# Swapping side chains on a nanobody against an Lrp/AsnC regulator

The target is an Lrp/AsnC family transcriptional regulator from the TACK group.

Target sequence: MEEKIVAYALLNISVGKEYDVINKLNTIENVAEAHIVYGEYDVVIKIEAPTLKSLEKTVMAIRKIPGVIRSTTLIST

Starting nanobody, numbered sequentially along the chain: QVQLQESGGGLVQAGGSLRLSCAASGHSISKQNVGWFRQAPGKEREFVGAIDRDDGRTSYADSVKDRFTISRDNAKNTVYLEMNNLKPEDTAVYYCAANRITVSNPYDSELWAYWGQGTQVTVSS

Co-folded model of the target and the binder:
Amino acid sequence: MEEKIVAYALLNISVGKEYDVINKLNTIENVAEAHIVYGEYDVVIKIEAPTLKSLEKTVMAIRKIPGVIRSTTLIST
Amino acid sequence: QVQLQESGGGLVQAGGSLRLSCAASGHSISKQNVGWFRQAPGKEREFVGAIDRDDGRTSYADSVKDRFTISRDNAKNTVYLEMNNLKPEDTAVYYCAANRITVSNPYDSELWAYWGQGTQVTVSS
């Protein structure tokens, strides 16, 4: 039985870049869900990673997407 | 990246049935959420229905609910749109689309990353 680490990335995104960022997420392994939201953040991403090492790589890849201003990661217990 | 090709379109009488196929290559369709959209001349592309990557749950636009059924055959790497009781207003180019990630607004065509070229469905009265 393979258990995964669940994390949520909360993104702030440059105006008008939300669709571009969400489409790019399709190329980033371990990203499971993406939601455009209203409020302090612009997009919430659910990540399912097999290890903390792969979670870190996933978070770094998200941060490099053109249009991502900030990323805050919350790891679920 | 997944590549998609629709087939099965054609001319059908009102009340008739057609089954469309969305064949995938490059990646397994079992790793994708798949949606069907349609676009009539002069209109925006509209959501028809989708099948979820993980649990196979389907959802449909109100205008086609109970008439259209989406299914997936992972062995053939293909998703189907079974259309019954067709009406002239169902006339459109039908597109399949795919997304590995799940988004909360499947009706929004801009959130879908991969698209087929489309297949024409014409329903005559």

Every structure and binding outcome here comes from computation, and nothing has been measured.

## Trial 1: E110L/L111E

Problem: What happens when E110L/L111E exchanges two neighbors in the binder's CDR3 loop?

Solution: Predicted affinity stays about level, so we keep the starting design. Both positions still lie against the target's Y19. Position 110 loses its backbone hydrogen bond to target N23 and position 111 leaves target I22, while binder A113 gains contact with N23, perhaps compensating.

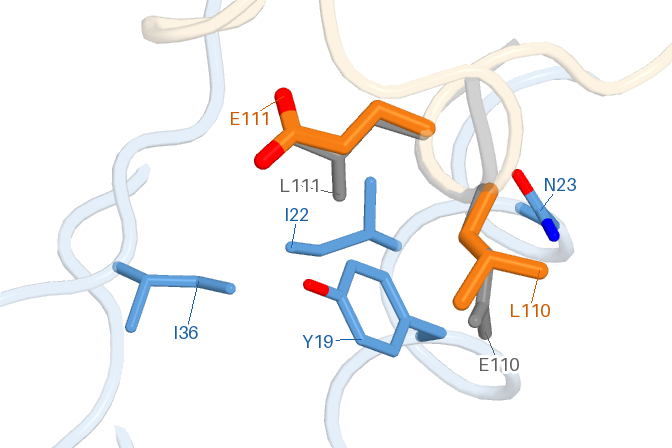
E110L/L111E beside target Y19, I22, N23 and I36, with old side chains gray, new ones orange and target residues blue. Only one of the repeated predictions is pictured each time, with dashes for its possible hydrogen bonds; the text counts only contacts that most of the models share.

## Trial 2: T102R/W112N

Problem: How does CDR3 take T102R/W112N?

Solution: Predicted affinity falls sharply, and the pair is dropped. Binder T102 pairs its backbone with the target's strand at A32 and A34, while W112 only grazes target N23. The variant has no reliably modelled pose, and we cannot assign the loss to either swap.

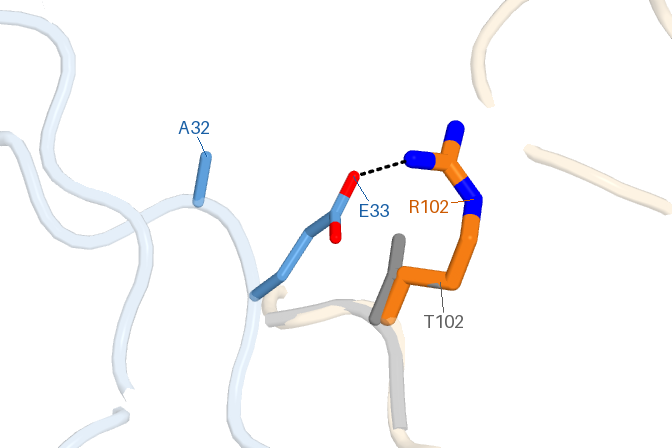
T102R with target A32 and E33.

## Trial 3: A113G

Problem: What does removing a CDR3 methyl group with A113G do?

Solution: It is predicted to weaken binding, so alanine stays. A113 rests against N26 on the target's helix, whereas glycine hardly reaches N23 or N26. The lost contact and a floppier backbone may both cost something.

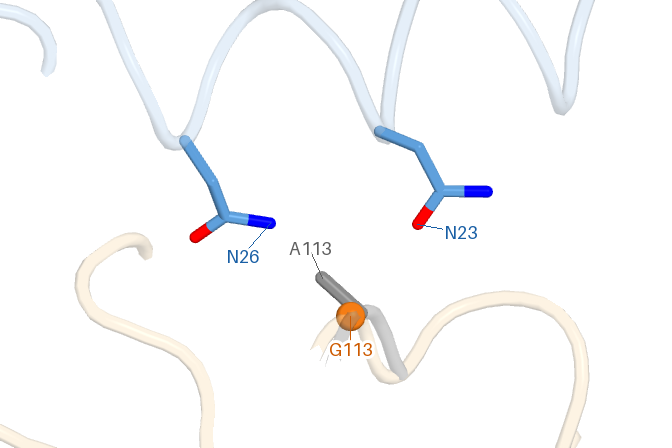
A113G with target N23 and N26.

## Trial 4: L111Y

Problem: How does L111Y, an aromatic swap in CDR3, fare?

Solution: Predicted affinity falls, and we keep leucine. L111 nestles against the target's Y19 and I22, but the tyrosine variant cannot be placed with confidence. Since glutamate was tolerated here alongside E110L, the ring's bulk is a likelier problem than its polarity.

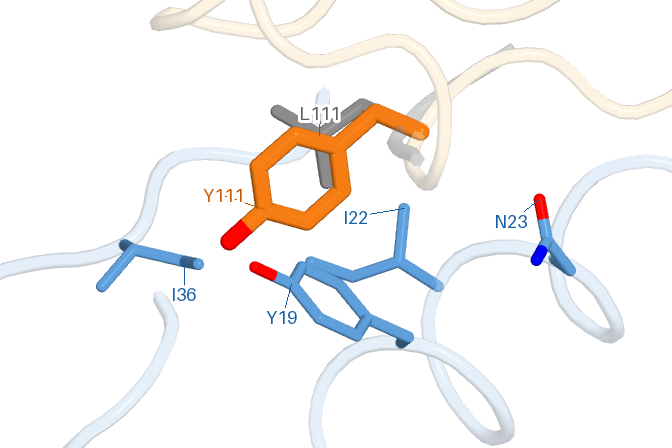
L111Y with target Y19, I22, N23 and I36.

## Trial 5: T102W

Problem: What comes of T102W, which puts a large ring in CDR3?

Solution: The swap is predicted to weaken binding and is set aside. Backbone pairing with target A32 and A34 survives. Binder V103 gains contact with target I22, and binder S104 hydrogen-bonds to the target backbone at A34 and I36. However, binder E110 loses its backbone bond to target N23, and binder A113 and Y114 leave target N26. The loop seems to trade helix contacts for strand contacts at a net loss.

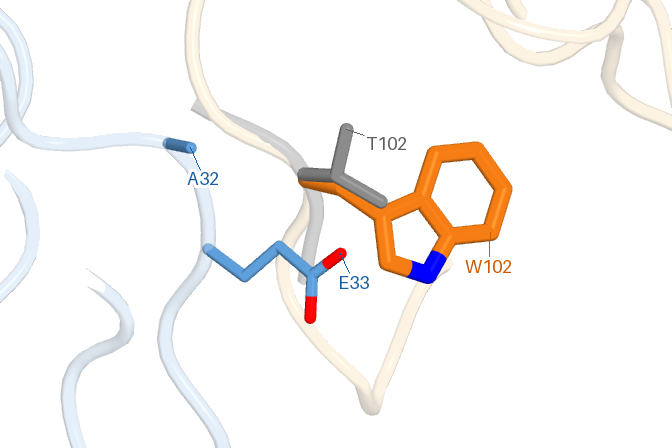
T102W with target A32 and E33.

## Trial 6: R100A

Problem: What happens when R100A shortens a CDR3 arginine?

Solution: Predicted affinity drops steeply, so arginine stays. R100's side chain hydrogen-bonds to the target backbone at L25, N26, I28 and V31, where the helix gives way to a loop, and its own backbone bonds to N26. Helix ends expose carbonyl oxygens that suit a positively charged donor. Alanine offers no such group, and no dependable pose emerges.

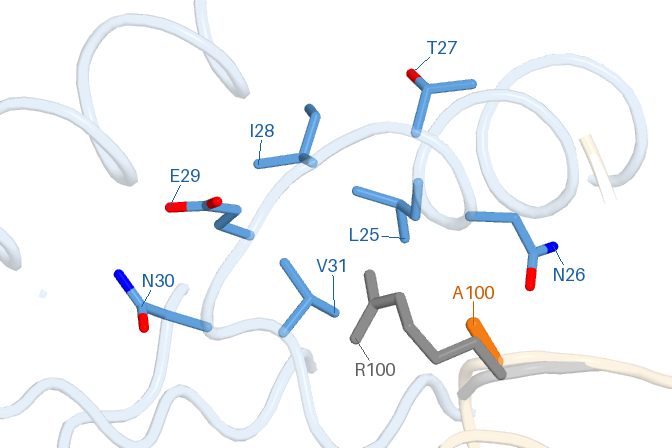
R100A with the target stretch from L25 to V31.

## Trial 7: W112Y

Problem: Does W112Y, one CDR3 aromatic for another, change anything?

Solution: Predicted affinity declines, and tryptophan is retained. Either ring only brushes target N23, yet binder S104 loses contact with target H35. Tryptophan may support the loop's shape, though the contacts cannot establish that.

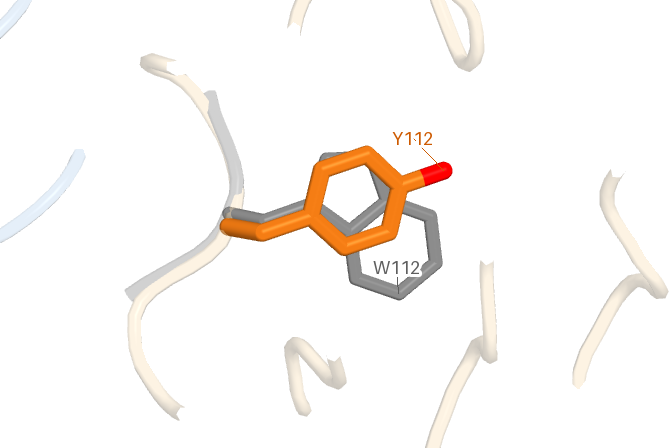
W112Y, with no target residue close enough to be drawn.

## Trial 8: Y107D/E110R

Problem: What follows from the CDR3 charge changes in Y107D/E110R?

Solution: The pair is predicted to strengthen binding and becomes the best design so far. Binder R110 preserves glutamate's packing against target Y19 and its backbone bond to target N23, and adds a hydrogen bond to Y19. Position 107 has no lasting target contact before or after. The new bond is a plausible cause, but neither swap is tested alone.

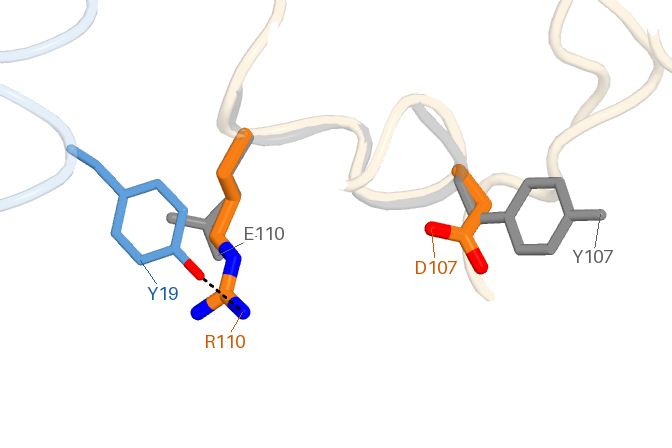
Y107D/E110R with target Y19.

## Trial 9: I101V

Problem: Building on Y107D/E110R, what does trimming a CDR3 carbon with I101V do?

Solution: Predicted affinity rises, and valine joins the best design so far. Like isoleucine, it touches target L25, N26 and V31 and makes a backbone bond to N26. Its strand contacts shift from A32 to E33 and A34, suggesting that the smaller hydrophobic group fits better between helix and strand.

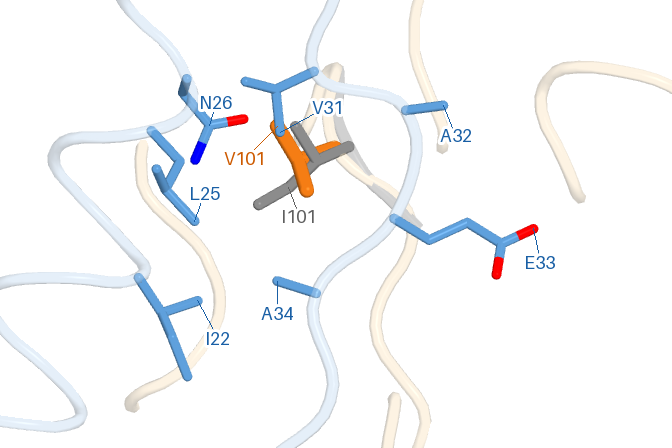
I101V with target L25, N26, V31 and A32 through A34.

## Trial 10: Y114D

Problem: How does Y114D, an acid late in CDR3, affect binding?

Solution: It is predicted to weaken binding and is discarded. Y114 lies against target N26, while the short aspartate makes no persistent contact. Binder A113 also loses a backbone bond to target N23, so the ring may help hold this stretch against the helix.

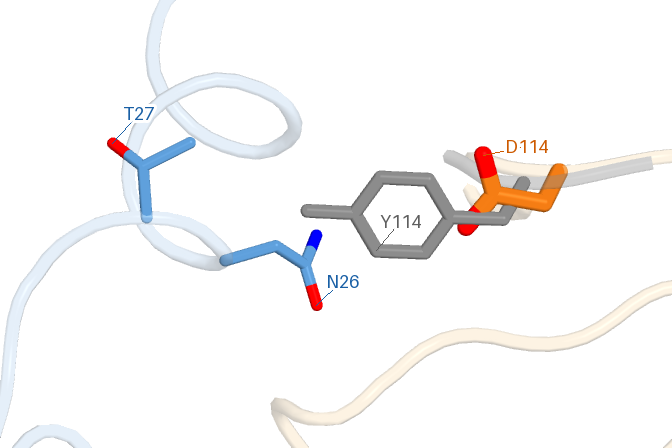
Y114D with target N26 and T27.

## Trial 11: D108Q/Y114F

Problem: What is the effect of D108Q/Y114F in CDR3?

Solution: Predicted affinity goes down, and neither swap is kept. Binder Q108 still hydrogen-bonds to target Y19 but lacks aspartate's packing there, and binder R110 loses its bond to Y19. F114 meets target N26 as tyrosine did. The disturbance around Y19 is suggestive, but the swaps are not separated.

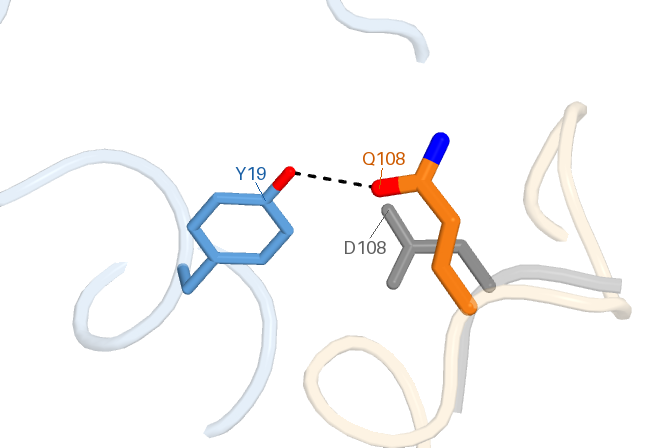
D108Q with target Y19.

## Trial 12: Q32Y

Problem: What does Q32Y do in the binder's CDR1?

Solution: Predicted affinity is essentially unchanged, and glutamine stays. Neither side chain engages the target consistently, so the ring has no evident partner.

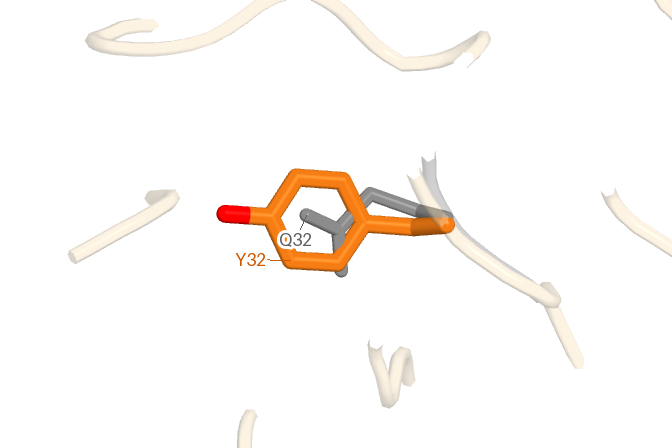
Q32Y, with no target residue near enough to show.

## Trial 13: N33H

Problem: And N33H, at the next CDR1 position?

Solution: This swap is predicted to strengthen binding and enters the best design so far. Neither asparagine nor histidine holds a target contact. Elsewhere, binder T102 gains contact with target E33, and binder D108 stops packing against target Y19. An indirect adjustment of CDR3 is possible, but the contacts leave the gain unexplained.

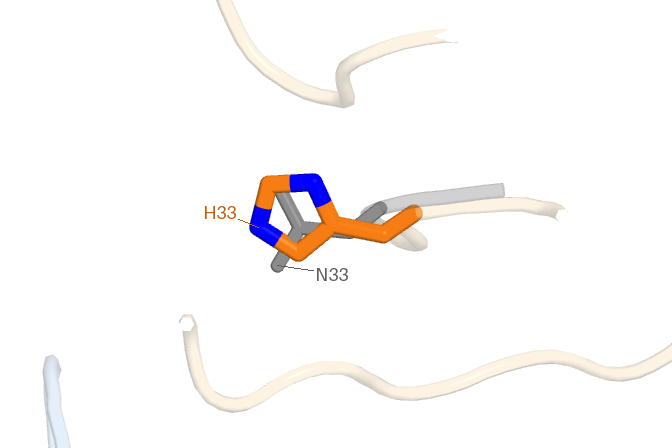
N33H, with no target residue in drawing range.

## Trial 14: T102V

Problem: What happens when T102V replaces a CDR3 hydroxyl with a methyl?

Solution: Predicted affinity plunges, so threonine stays. Valine keeps the backbone bonds to target A32 and A34 and the contact with target E33, and binder D108 regains packing on target Y19. These contacts do not account for the loss. Threonine's small, polar side chain may stabilize the loop in a way valine, tryptophan and arginine cannot.

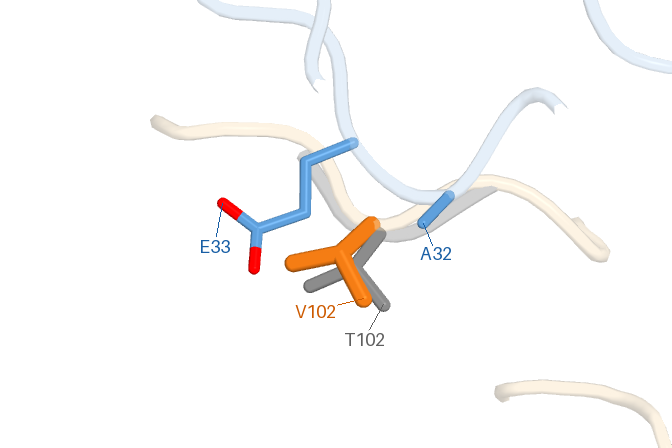
T102V with target A32 and E33.

## Trial 15: S109P

Problem: How does CDR3 respond to the backbone constraint of S109P?

Solution: Predicted affinity hardly moves, and we keep serine. Neither residue has a stable target contact, and the loop apparently accommodates proline here.

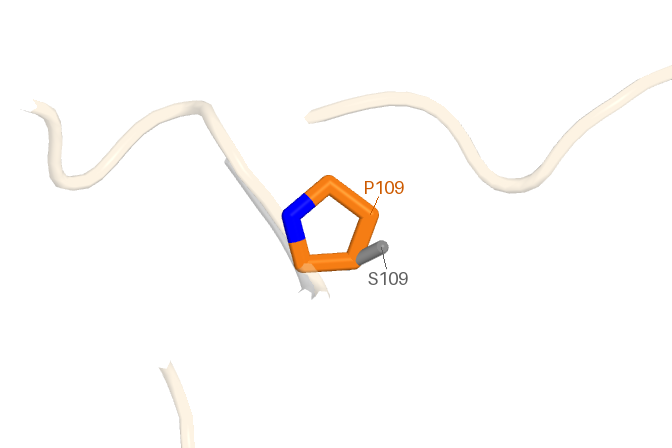
S109P, with no target residue close enough to appear.

## Trial 16: R110K/A113G

Problem: What do the two CDR3 swaps R110K/A113G do together?

Solution: They are predicted to weaken binding and are dropped. Binder K110 keeps the packing on target Y19 and the backbone bond to target N23, but loses arginine's hydrogen bond to Y19. G113 only skims target N23 and N26, where alanine sat against both. Binder D108 regains packing on Y19. A113G was unfavorable alone, so lysine's share is uncertain.

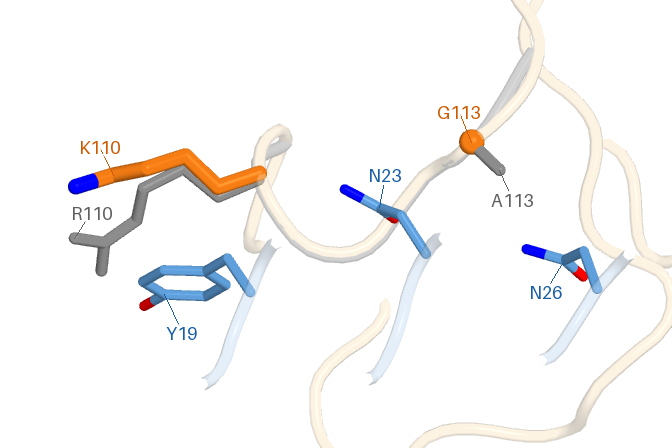
R110K/A113G with target Y19, N23 and N26.

## Trial 17: I29L/R53K

Problem: What about I29L/R53K, conservative swaps in CDR1 and CDR2?

Solution: Predicted affinity holds about steady, and the pair is not adopted. Both binder positions lack regular contact with the target before and after.

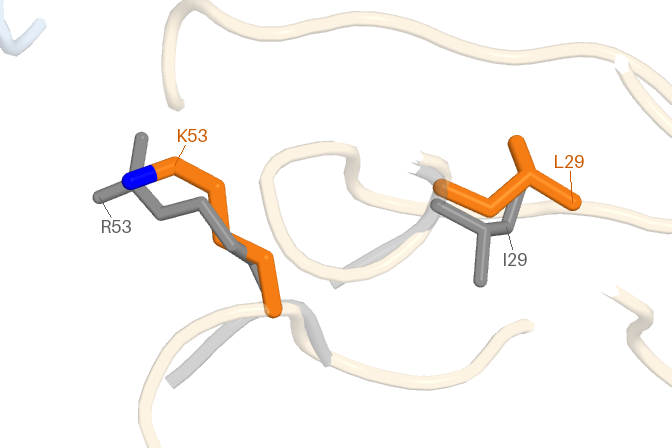
I29L/R53K, with no target residue near enough to draw.

## Trial 18: D55N

Problem: Does removing a CDR2 charge with D55N matter?

Solution: There is little change in predicted affinity, so aspartate remains. Neither the acid nor the amide finds a steady partner on the target.

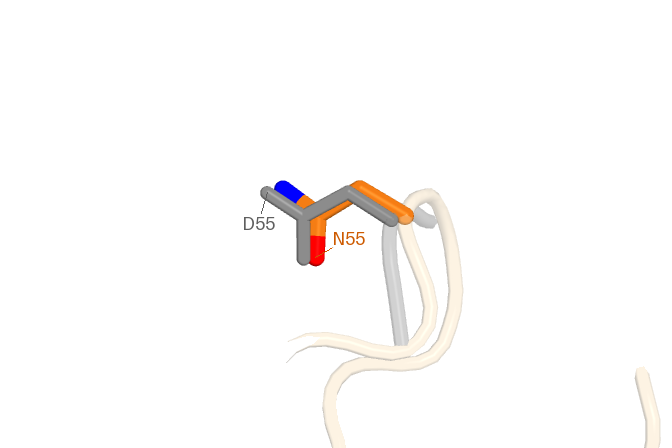
D55N, with no target residue close enough to show.

## Trial 19: R100E

Problem: What does reversing a CDR3 charge with R100E do?

Solution: It is predicted to weaken binding greatly and is rejected. The backbone bond to target N26 survives, but the side-chain bonds to the backbone of target L25, N26, I28 and V31 vanish. Binder N99 also loses its hydrogen bond to N26. Like alanine, glutamate cannot donate to those carbonyls, which probably explains both losses.

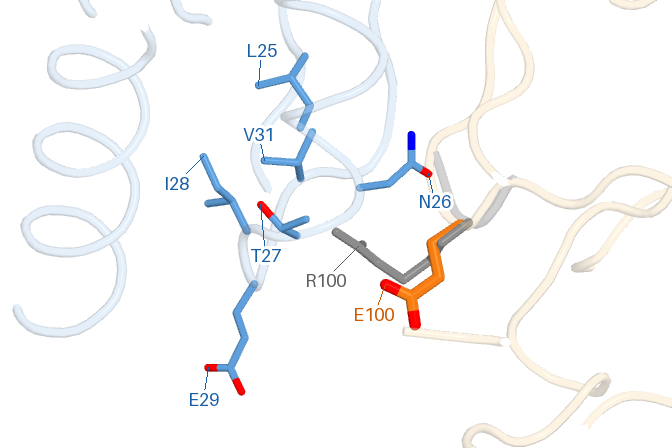
R100E with target L25 through E29 and V31.

## What this target wants

The best design overall carries N33H/I101V/Y107D/E110R. It has a confidently modelled interface and is predicted to bind far more strongly than the start.

Final sequence: QVQLQESGGGLVQAGGSLRLSCAASGHSISKQHVGWFRQAPGKEREFVGAIDRDDGRTSYADSVKDRFTISRDNAKNTVYLEMNNLKPEDTAVYYCAANRVTVSNPDDSRLWAYWGQGTQVTVSS

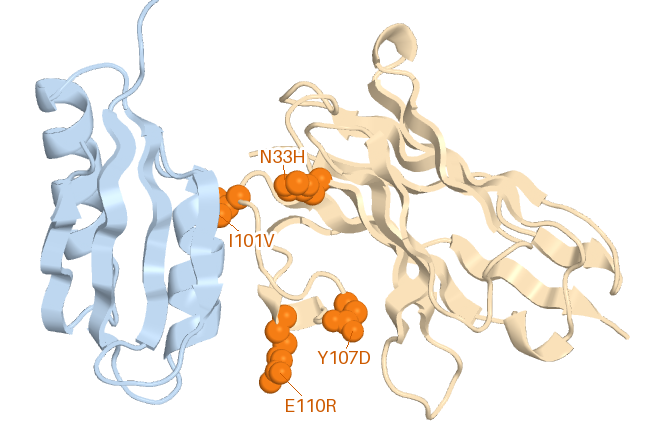
The whole final complex, with the target pale blue, the binder pale orange and side chains that differ from the start as orange spheres.

CDR3 carries the modelled interface. At the end of the target's helix, the predictions favor binder R100 donating hydrogen bonds to the backbone, with N99 bonding to target N26. Between helix and strand they favor a compact hydrophobic residue, V101. Along the strand they favor T102, pairing with target A32 and A34, while binder S104 bonds to target H35.

Around target Y19, the favored arrangement has D108 and R110 as hydrogen-bond partners, with L111 against target Y19 and I22. Binder A113's methyl and Y114's ring cover target N26. The predictions also favor W112 and H33 in the binder despite little or no direct contact, and support D107 and R110 only as a pair.

They argue against removing or reversing R100's charge, replacing T102 even with the similarly shaped valine, and using tyrosine at 111 or 112, glycine at 113 or aspartate at 114.